Q: The target is the terminase small subunit from a Nitunavirus, or possibly one domain of it; in tailed phages this protein helps select viral DNA for packaging. The binder is a nanobody. Both are numbered straight along the chain shown, not by an antibody scheme.
Target sequence: MAKKKHNLADQISEWDRVIQKQFDEKRERDQLLEPIRPTIPRIVNSAETLGRLAHYIQLTSDMAHEGLLAADKAQRIIDNQIKHMTSEMKYLSMFLKKEDEE
Starting binder sequence: QVQLVESGGGLVQPRGSLRLSCAASGFTGDIYRMSWYRQAPGKEREMVSTITINLGITNYSDSVKGRFTISRDNAKNTVYLHMNSLKPEDTAVYYCNAWDPDTEPWGQGTQVTVSS

The two are predicted to dock like this:
Amino acid sequence: MAKKKHNLADQISEWDRVIQKQFDEKRERDQLLEPIRPTIPRIVNSAETLGRLAHYIQLTSDMAHEGLLAADKAQRIIDNQIKHMTSEMKYLSMFLKKEDEE
Amino acid sequence: QVQLVESGGGLVQPRGSLRLSCAASGFTGDIYRMSWYRQAPGKEREMVSTITINLGITNYSDSVKGRFTISRDNAKNTVYLHMNSLKPEDTAVYYCNAWDPDTEPWGQGTQVTVSS
């Protein structure tokens, strides 16, 4: 008769198999993520920058509409913020671009 | 053409401090982001810290977070890296970079060596 599944040697083998599988799965995940791990914080930082610029553009427009900021000054501020957004989008695209895939 | 000049590197004991400077000149457009990178022997260049010039939004790699601080002096077009609690693994050539879509200029680098 084959060994019972619940004897001590079989239980130890089962635990070792489960632990090894979990360890292998973690290693595989880490290997897949490692190429992008240093890039993710840069993407998040750039997205925060773009979000703040968009908010400042809206705020500047609102202040001009309410008469709290001269229209020509508001336009110059918004133009600079748009230039900054354009520059930041190119910066962000650098991290989203992959080299040739095979 | 943009020129970036790094300074302030040197030899320092563990737990010591240094302040690096990067002075920017010669730019014809606006510079919106400046960064510090480092490259240790046998390793790839890695980003250490970055700052948006107009907004002051900063970011740090995990390895330096809490120990290094990036700052800017707008009047001098200069960016600083304040390095505290230095460790031997911080030993590297430190490079300054200004983001420019067309050129992406880099400085020549300044050596930081942390040893007892």
């Amino acid at each position: 008769m084959a060994k019972k599944k619940h004897n001590l040697a079989d239980q130890i083998s089962e635990w070792d198999r489960v632990i090894q599988k979990q360890f292998d799965e973690k290693r595989e995940r880490d290997q897949l993520l490692e190429p992008i791990r240093p890039t993710i914080p840069r993407i998040v930082n750039s997205a925060e920058t773009l979000g703040r610029l968009a908010h400042y553009i809206q705020l500047t427009s609102d202040m001009a509409h309410e008469g709290l900021l001269a229209a020509d000054k508001a336009q110059r501020i918004i133009d600079n913020q748009i230039k900054h957004m354009t520059s930041e989008m190119k910066y962000l695209s650098m991290f989203l671009k992959k080299e040739d895939e095979e | 053409q943009v020129q970036l000049v790094e300074s302030g590197g040197g030899l320092v004991q563990p737990r010591g401090s240094l302040r690096l400077s990067c002075a920017a000149s010669g730019f014809t457009g606006d510079i919106y982001r400046m960064s510090w990178y480092r490259q240790a022997p046998g390793k790839e260049r890695e980003m250490v810290s970055t700052i948006t010039i107009n907004l002051g939004i900063t970011n740090y790699s995990d390895s330096v977070k809490g120990r290094f601080t990036i700052s800017r002096d707008n009047a001098k077009n200069t960016v600083y890296l304040h390095m505290n609690s230095l460790k031997p693994e911080d030993t590297a050539v430190y490079y300054c970079n200004a983001w420019d879509p067309d050129t992406e200029p880099w400085g020549q680098g300044t050596q930081v060596t942390v040893s007892s």
Where on the target does the binder sit?

A: On a helical surface built from two stretches of the target, roughly R37 to Y56 and N80 to M94. It mixes charge (R42, R52, E88, K90), polar groups (N45, T49, S87) and greasy or aromatic patches (L53, Y56, Y91, M94). In the starting model, the binder's R33 pairs with the target's E88, its W99 lies against K90, Y91 and M94, and its CDR2 covers T49 to Y56. No measured affinity stands behind anything said here: structures and binding outcomes alike are computed.

Q: The first design joins two CDR1 replacements, G29S+Y32L. G29 has no steady contact with the target, while Y32 hydrogen-bonds to the target's N80 and rests against K83, H84 and S87. Does the pair favour or disfavour binding?

A: It disfavours binding, by prediction, so the start remains the running best. The variant has no reliable modelled pose, so its new contacts can't be read. Leucine has no polar group to replace tyrosine's hydrogen bond to N80, which may contribute, but with two replacements made together neither can be blamed alone.

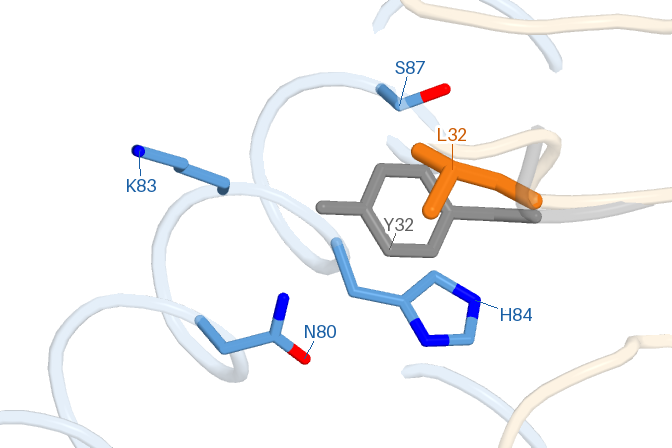
Y32L in close-up, laid onto the earlier pose, with the old side chain gray, the new one orange and the target's N80, K83, H84 and S87 blue. The close-ups each come from a single predicted structure, whose polar contacts are dashed; the discussion ignores those that don't recur across predictions.

Q: Next is P101D, in CDR3. The binder's P101 lies against the target's K90. Does the replacement do anything to binding at all?

A: Yes, it is predicted to strengthen it, and P101D is carried forward. D101 hydrogen-bonds to the target's S87, and its backbone hydrogen-bonds to K90. The likely gain is a polar, negatively charged side chain beside a serine and a lysine, where proline offered only bulk. The whole pose also shifts: the binder's Y37 now reaches R42, while Y32 gives up its hydrogen bond to N80, so the credit may not be entirely local.

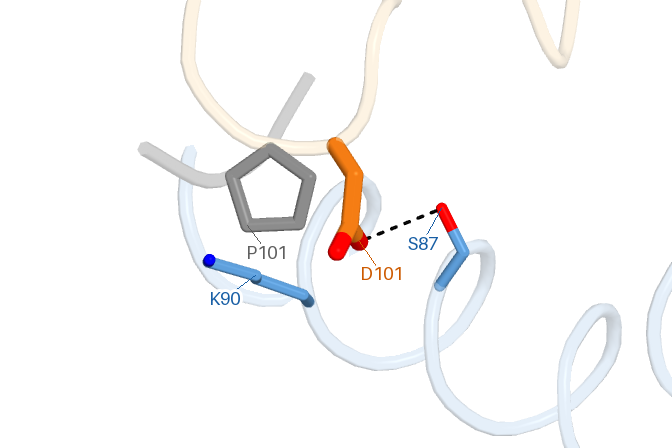
P101D in close-up, with the target's S87 and K90.

Q: Now R33S, in CDR1, on that new running best. R33 forms a salt bridge with the target's E88, hydrogen-bonds to N45 and T49, and lies against Y91. Does R33S reduce the binder's affinity for the target?

A: Yes, the prediction is a large reduction, and R33 stays. The model doesn't settle on a trustworthy pose for the serine variant. The simplest inference is charge: serine is small and neutral, so it can't pair with E88 as arginine does.

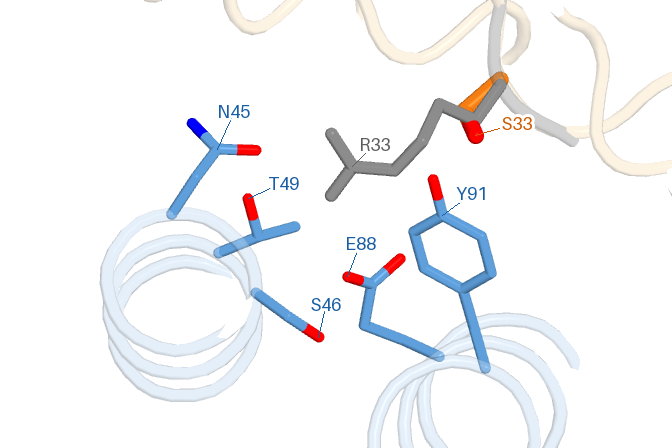
R33S in close-up, laid onto the earlier pose, with the target's N45, S46, T49, E88 and Y91.

Q: N97Q is in CDR3. The binder's N97 only grazes the target's R42. Any binding penalty from adding one more carbon to that side chain?

A: Yes, a heavy predicted penalty, so N97 is kept. The contacts don't explain it: N97 does little at the interface, and the glutamine variant gives no dependable pose to compare.

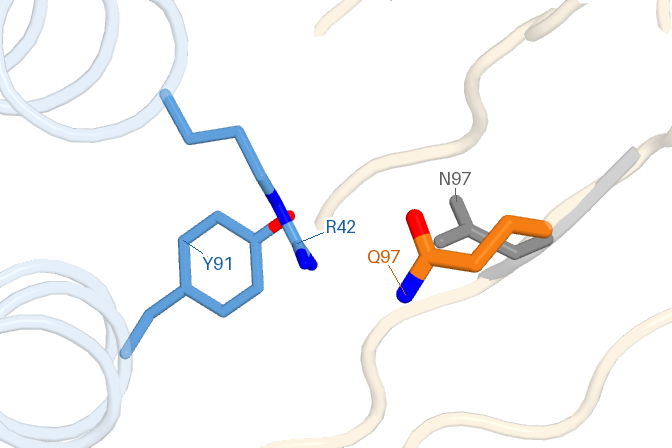
N97Q in close-up, laid onto the earlier pose, with the target's R42 and Y91.

Q: The next design pairs T58A in CDR2 with N97S in CDR3. T58 hydrogen-bonds to the target's R52 through its backbone, and N97 is the residue grazing R42. If we swap in both, does the binder hold onto the target any differently?

A: Yes, it is predicted to lose hold, and the running best is unchanged. Neither A58 nor S97 keeps a steady contact with the target. Elsewhere, the binder's E104 loses its salt bridge with R42, though N54 gains a hydrogen bond to Q81. The lost charge pairing may matter, but this design can't say which replacement is responsible.

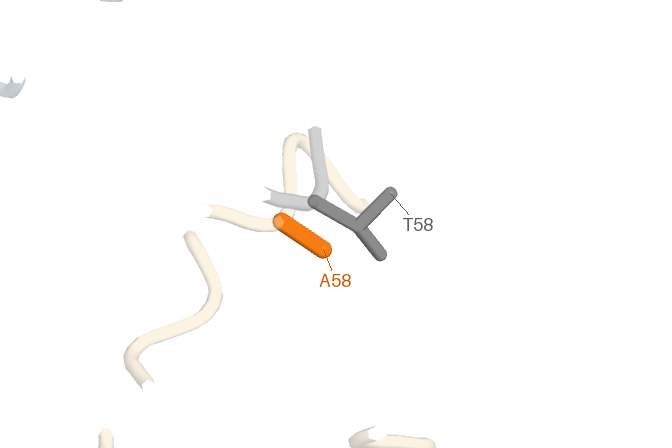
T58A in close-up, with no target residue near enough to be drawn.

Q: W99F trims a large CDR3 aromatic to a smaller one. The binder's W99 lies against the target's K90, Y91 and M94, and its side chain hydrogen-bonds to S87, both side chain and backbone. Might the W99F variant be expected to bind the target more poorly?

A: Yes, poorer binding is expected, and W99 stays. F99 still covers K90, Y91 and M94 but loses both hydrogen bonds to S87. Phenylalanine is aromatic yet can't hydrogen-bond through its side chain, so the lost polar contact is a plausible reason.

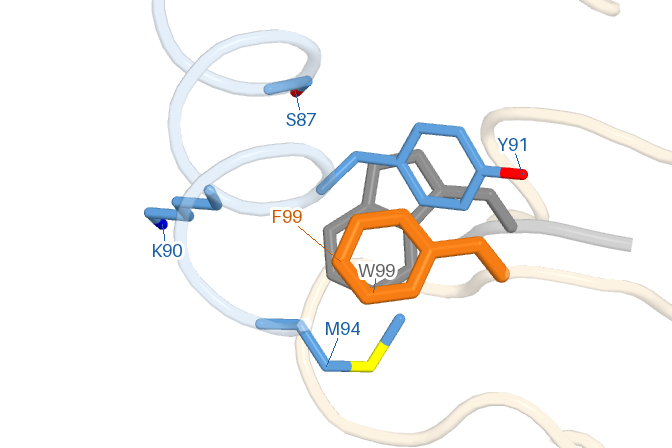
W99F in close-up, with the target's S87, K90, Y91 and M94.

Q: E104T is also in CDR3. The binder's E104 forms a salt bridge with the target's R42, hydrogen-bonds to Y91, and touches Y91 and M94. Does E104T favour or disfavour binding?

A: It is predicted to disfavour binding, so E104 remains. No firm pose emerges for the threonine variant. Threonine is shorter and uncharged, so losing the pairing with R42 is the likeliest cost.

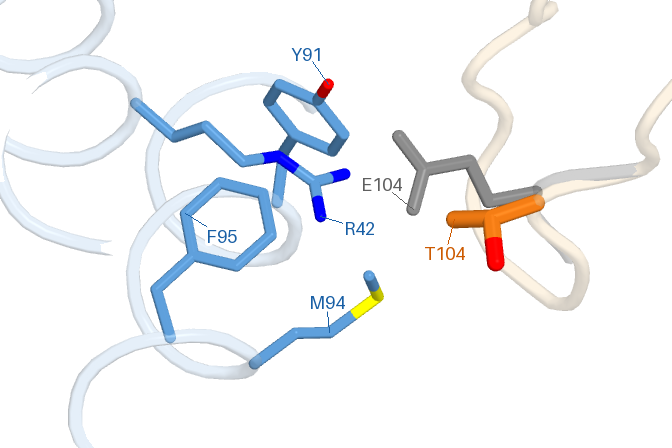
E104T in close-up, laid onto the earlier pose, with the target's R42, Y91, M94 and F95.

Q: Now Y32I+D101P. In the running best, the binder's Y32 rests against the target's K83, H84 and S87, while D101 hydrogen-bonds to S87 and, through its backbone, to K90. Does this pair do anything to binding at all?

A: Yes, it is predicted to weaken it greatly, and both original residues stay. The pose is too uncertain to read new contacts from. Returning proline to 101 removes the acidic side chain near S87 and K90, which may account for some of the loss, but Y32I comes with it and the shares can't be separated.

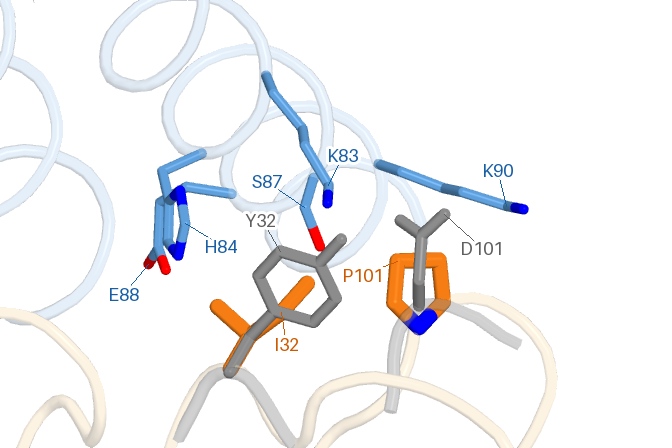
Y32I and D101P in close-up, laid onto the earlier pose, with the target's K83, H84, S87, E88 and K90.

Q: G29S returns, this time beside T52I in CDR2. The binder's G29 has no steady contact, and T52 lightly brushes the target's T49. Does G29S+T52I reduce the binder's affinity for the target?

A: No, it is predicted to raise it, and both replacements are carried forward. I52 now lies against T49 and H84, whereas S29 still touches nothing steadily. Isoleucine's larger greasy surface probably helps fill this spot, though the pair was never split, so a contribution from G29S can't be excluded.

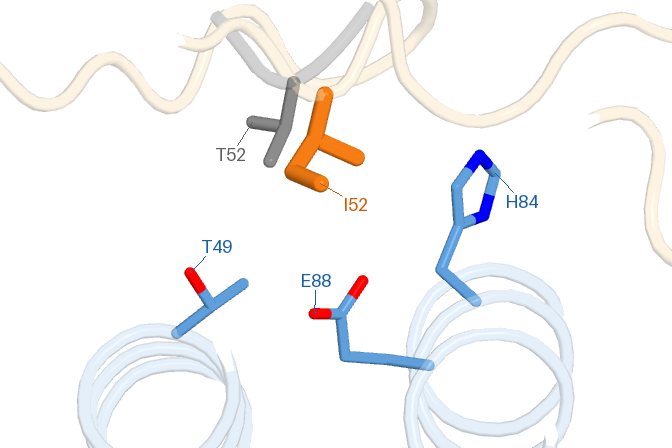
T52I in close-up, with the target's T49, H84 and E88.

Q: I57Q puts a polar side chain into CDR2. The binder's I57 lies against the target's R52, L53 and Y56. Any binding penalty?

A: Yes, a large one is predicted, so I57 stays. Q57 keeps its contact with R52 but loses L53 and Y56. Those are the greasy and aromatic neighbours, and a polar amide is probably a poor substitute for isoleucine there.

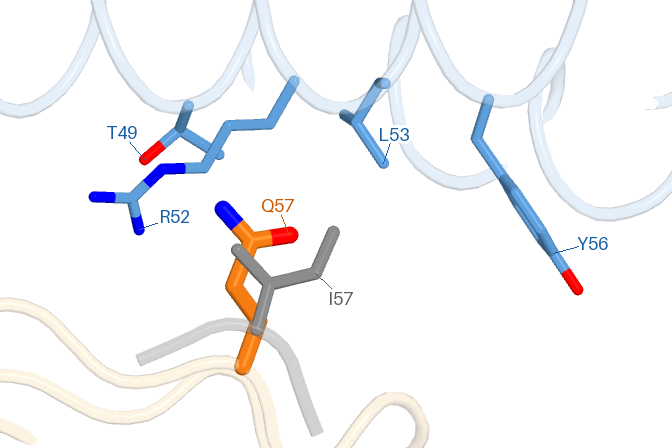
I57Q in close-up, with the target's T49, R52, L53 and Y56.

Q: Position 33 comes up again with R33K. R33 has its salt bridge with the target's E88, a hydrogen bond to N45, and contact with Y91. If we swap in lysine, does the binder hold onto the target any differently?

A: Yes, it is predicted to hold on better, and R33K joins the running best. K33 keeps the salt bridge with E88 but gives up N45 and Y91. The binder's S35 and Y37 now hydrogen-bond to N45 instead. Keeping the positive charge fits with lysine being tolerated; why it should beat arginine is less clear from the contacts.

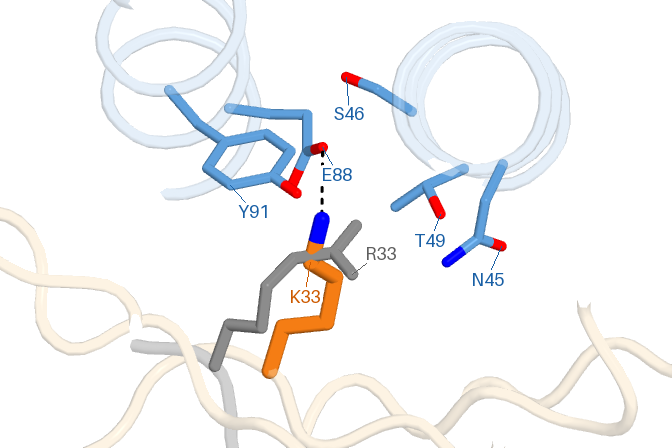
R33K in close-up, with the target's N45, S46, T49, E88 and Y91.

Q: S35N+L55Y enlarges two side chains, one in CDR1 and one in CDR2. The binder's S35 hydrogen-bonds to the target's N45, and L55 lies against Q81 and H84. Might this variant be expected to bind the target more poorly?

A: Yes, much poorer binding is expected, and S35 and L55 are retained. The variant's pose can't be trusted, so the new contacts are unknown. Added bulk at either position could be the problem, but the two aren't tested apart.

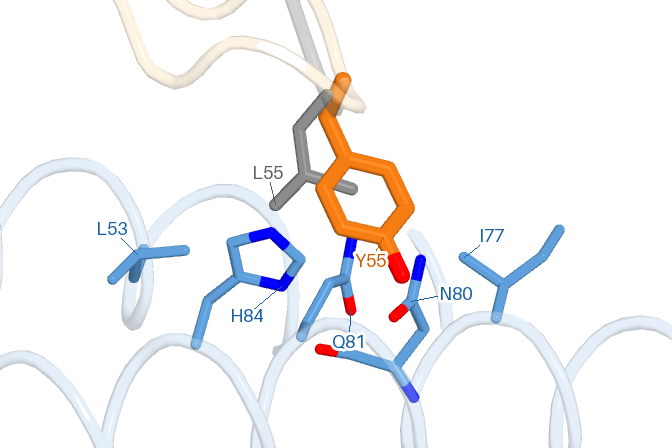
L55Y in close-up, laid onto the earlier pose, with the target's L53, I77, N80, Q81 and H84.

Q: N97S now comes alone. In the running best, the binder's N97 has only slight contact with the target's Y91. Does the replacement favour or disfavour binding?

A: It is predicted to disfavour binding strongly, so N97 stays. S97 makes no steady contact, but little is lost directly. The larger changes lie elsewhere: the binder's S35 and Y37 lose their hydrogen bonds to N45, and I52 loses H84, while Y32 gains a hydrogen bond to E88. Why a change at 97 should bring this about isn't evident from the contacts.

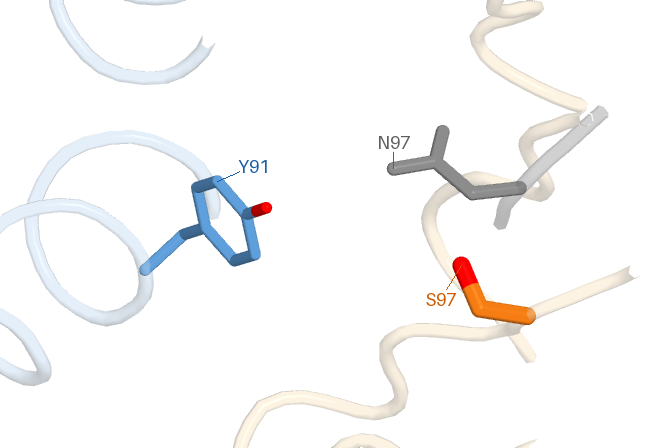
N97S in close-up, with the target's Y91.

Q: N54Y+L55A changes two CDR2 neighbours. The binder's N54 just reaches the target's H84, and L55 lies against Q81 and H84. Does the pair do anything to binding at all?

A: Yes, it is predicted to weaken it severely, and neither replacement is kept. There is no pose firm enough to interpret. Alanine's smaller greasy surface may cover Q81 and H84 less well, but the bulky tyrosine next door could equally be at fault.

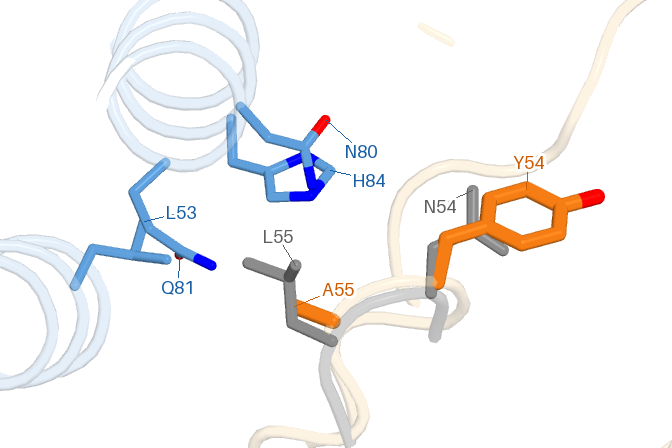
N54Y and L55A in close-up, with the target's L53, N80, Q81 and H84.

Q: Y32S removes an aromatic ring from CDR1. The binder's Y32 rests against the target's H84 and S87. Does Y32S reduce the binder's affinity for the target?

A: No, it is predicted to leave it about as is, and the running best keeps Y32. S32 has only light contact with H84 and S87. The ring's contacts therefore seem to contribute little in this design.

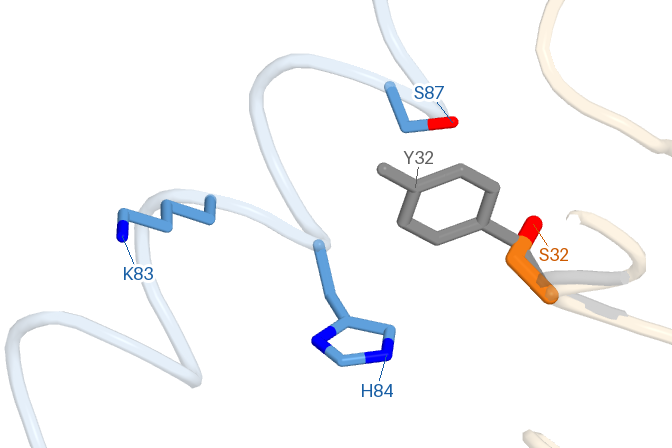
Y32S in close-up, with the target's K83, H84 and S87.

Q: D101P by itself reverses an earlier replacement. The binder's D101 now has a salt bridge with the target's K90, a hydrogen bond to S87, and a backbone hydrogen bond to K90. Any binding penalty?

A: Yes, a large predicted penalty, so D101 stays. The proline variant yields no pose worth reading. Proline can't supply the negative charge that faces K90, the most direct explanation available.

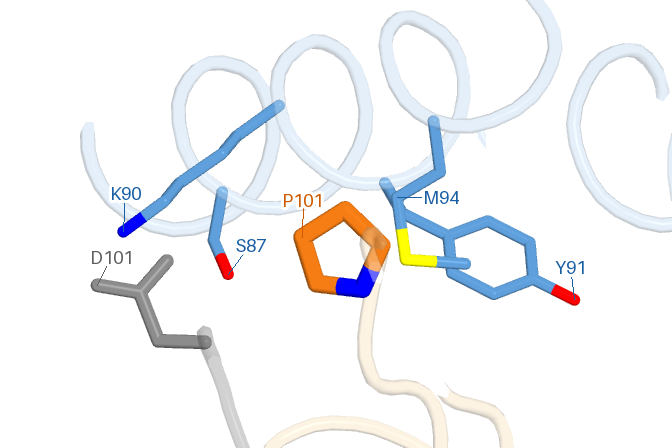
D101P in close-up, laid onto the earlier pose, with the target's S87, K90, Y91 and M94.

Q: Which design is best overall, then?

A: The one carrying G29S, R33K, T52I and P101D, predicted to bind far better than the start. Its modelled interface is only moderately certain.
Final binder sequence: QVQLVESGGGLVQPRGSLRLSCAASGFTSDIYKMSWYRQAPGKEREMVSTIIINLGITNYSDSVKGRFTISRDNAKNTVYLHMNSLKPEDTAVYYCNAWDDDTEPWGQGTQVTVSS

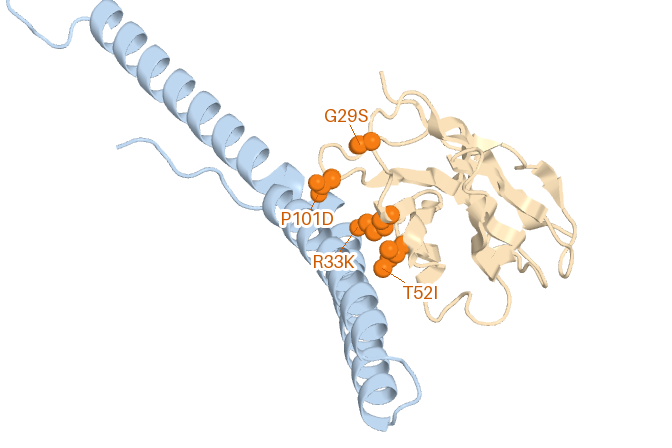
The whole final complex, with the target pale blue, the binder pale orange and the side chains that differ from the start as orange spheres.

Q: What does this target want from a binder?

A: The predictions favour matching charge first. Position 33 needs a positive side chain facing the target's E88: lysine does best, arginine works, and serine fares badly. Position 101 wants aspartate near S87 and K90, not proline. Position 104 favours glutamate, which can pair with R42, over threonine.

Position 99 calls for tryptophan, which combines aromatic cover over K90, Y91 and M94 with hydrogen bonds to S87; phenylalanine keeps only the cover. In CDR2, position 57 prefers greasy isoleucine against L53 and Y56 to polar glutamine. Isoleucine at 52 looks favourable too, though it was tested only with G29S.

Keep N97: glutamine and serine are both predicted to be costly, for reasons the contacts don't show. Position 32 is more forgiving, since serine is neutral there; the leucine and isoleucine designs do worse, but each carries a second change. Be cautious at 35, 54 and 55, where the paired replacements fail without showing which residue is to blame. T58A is also unresolved, because it was tried only alongside N97S.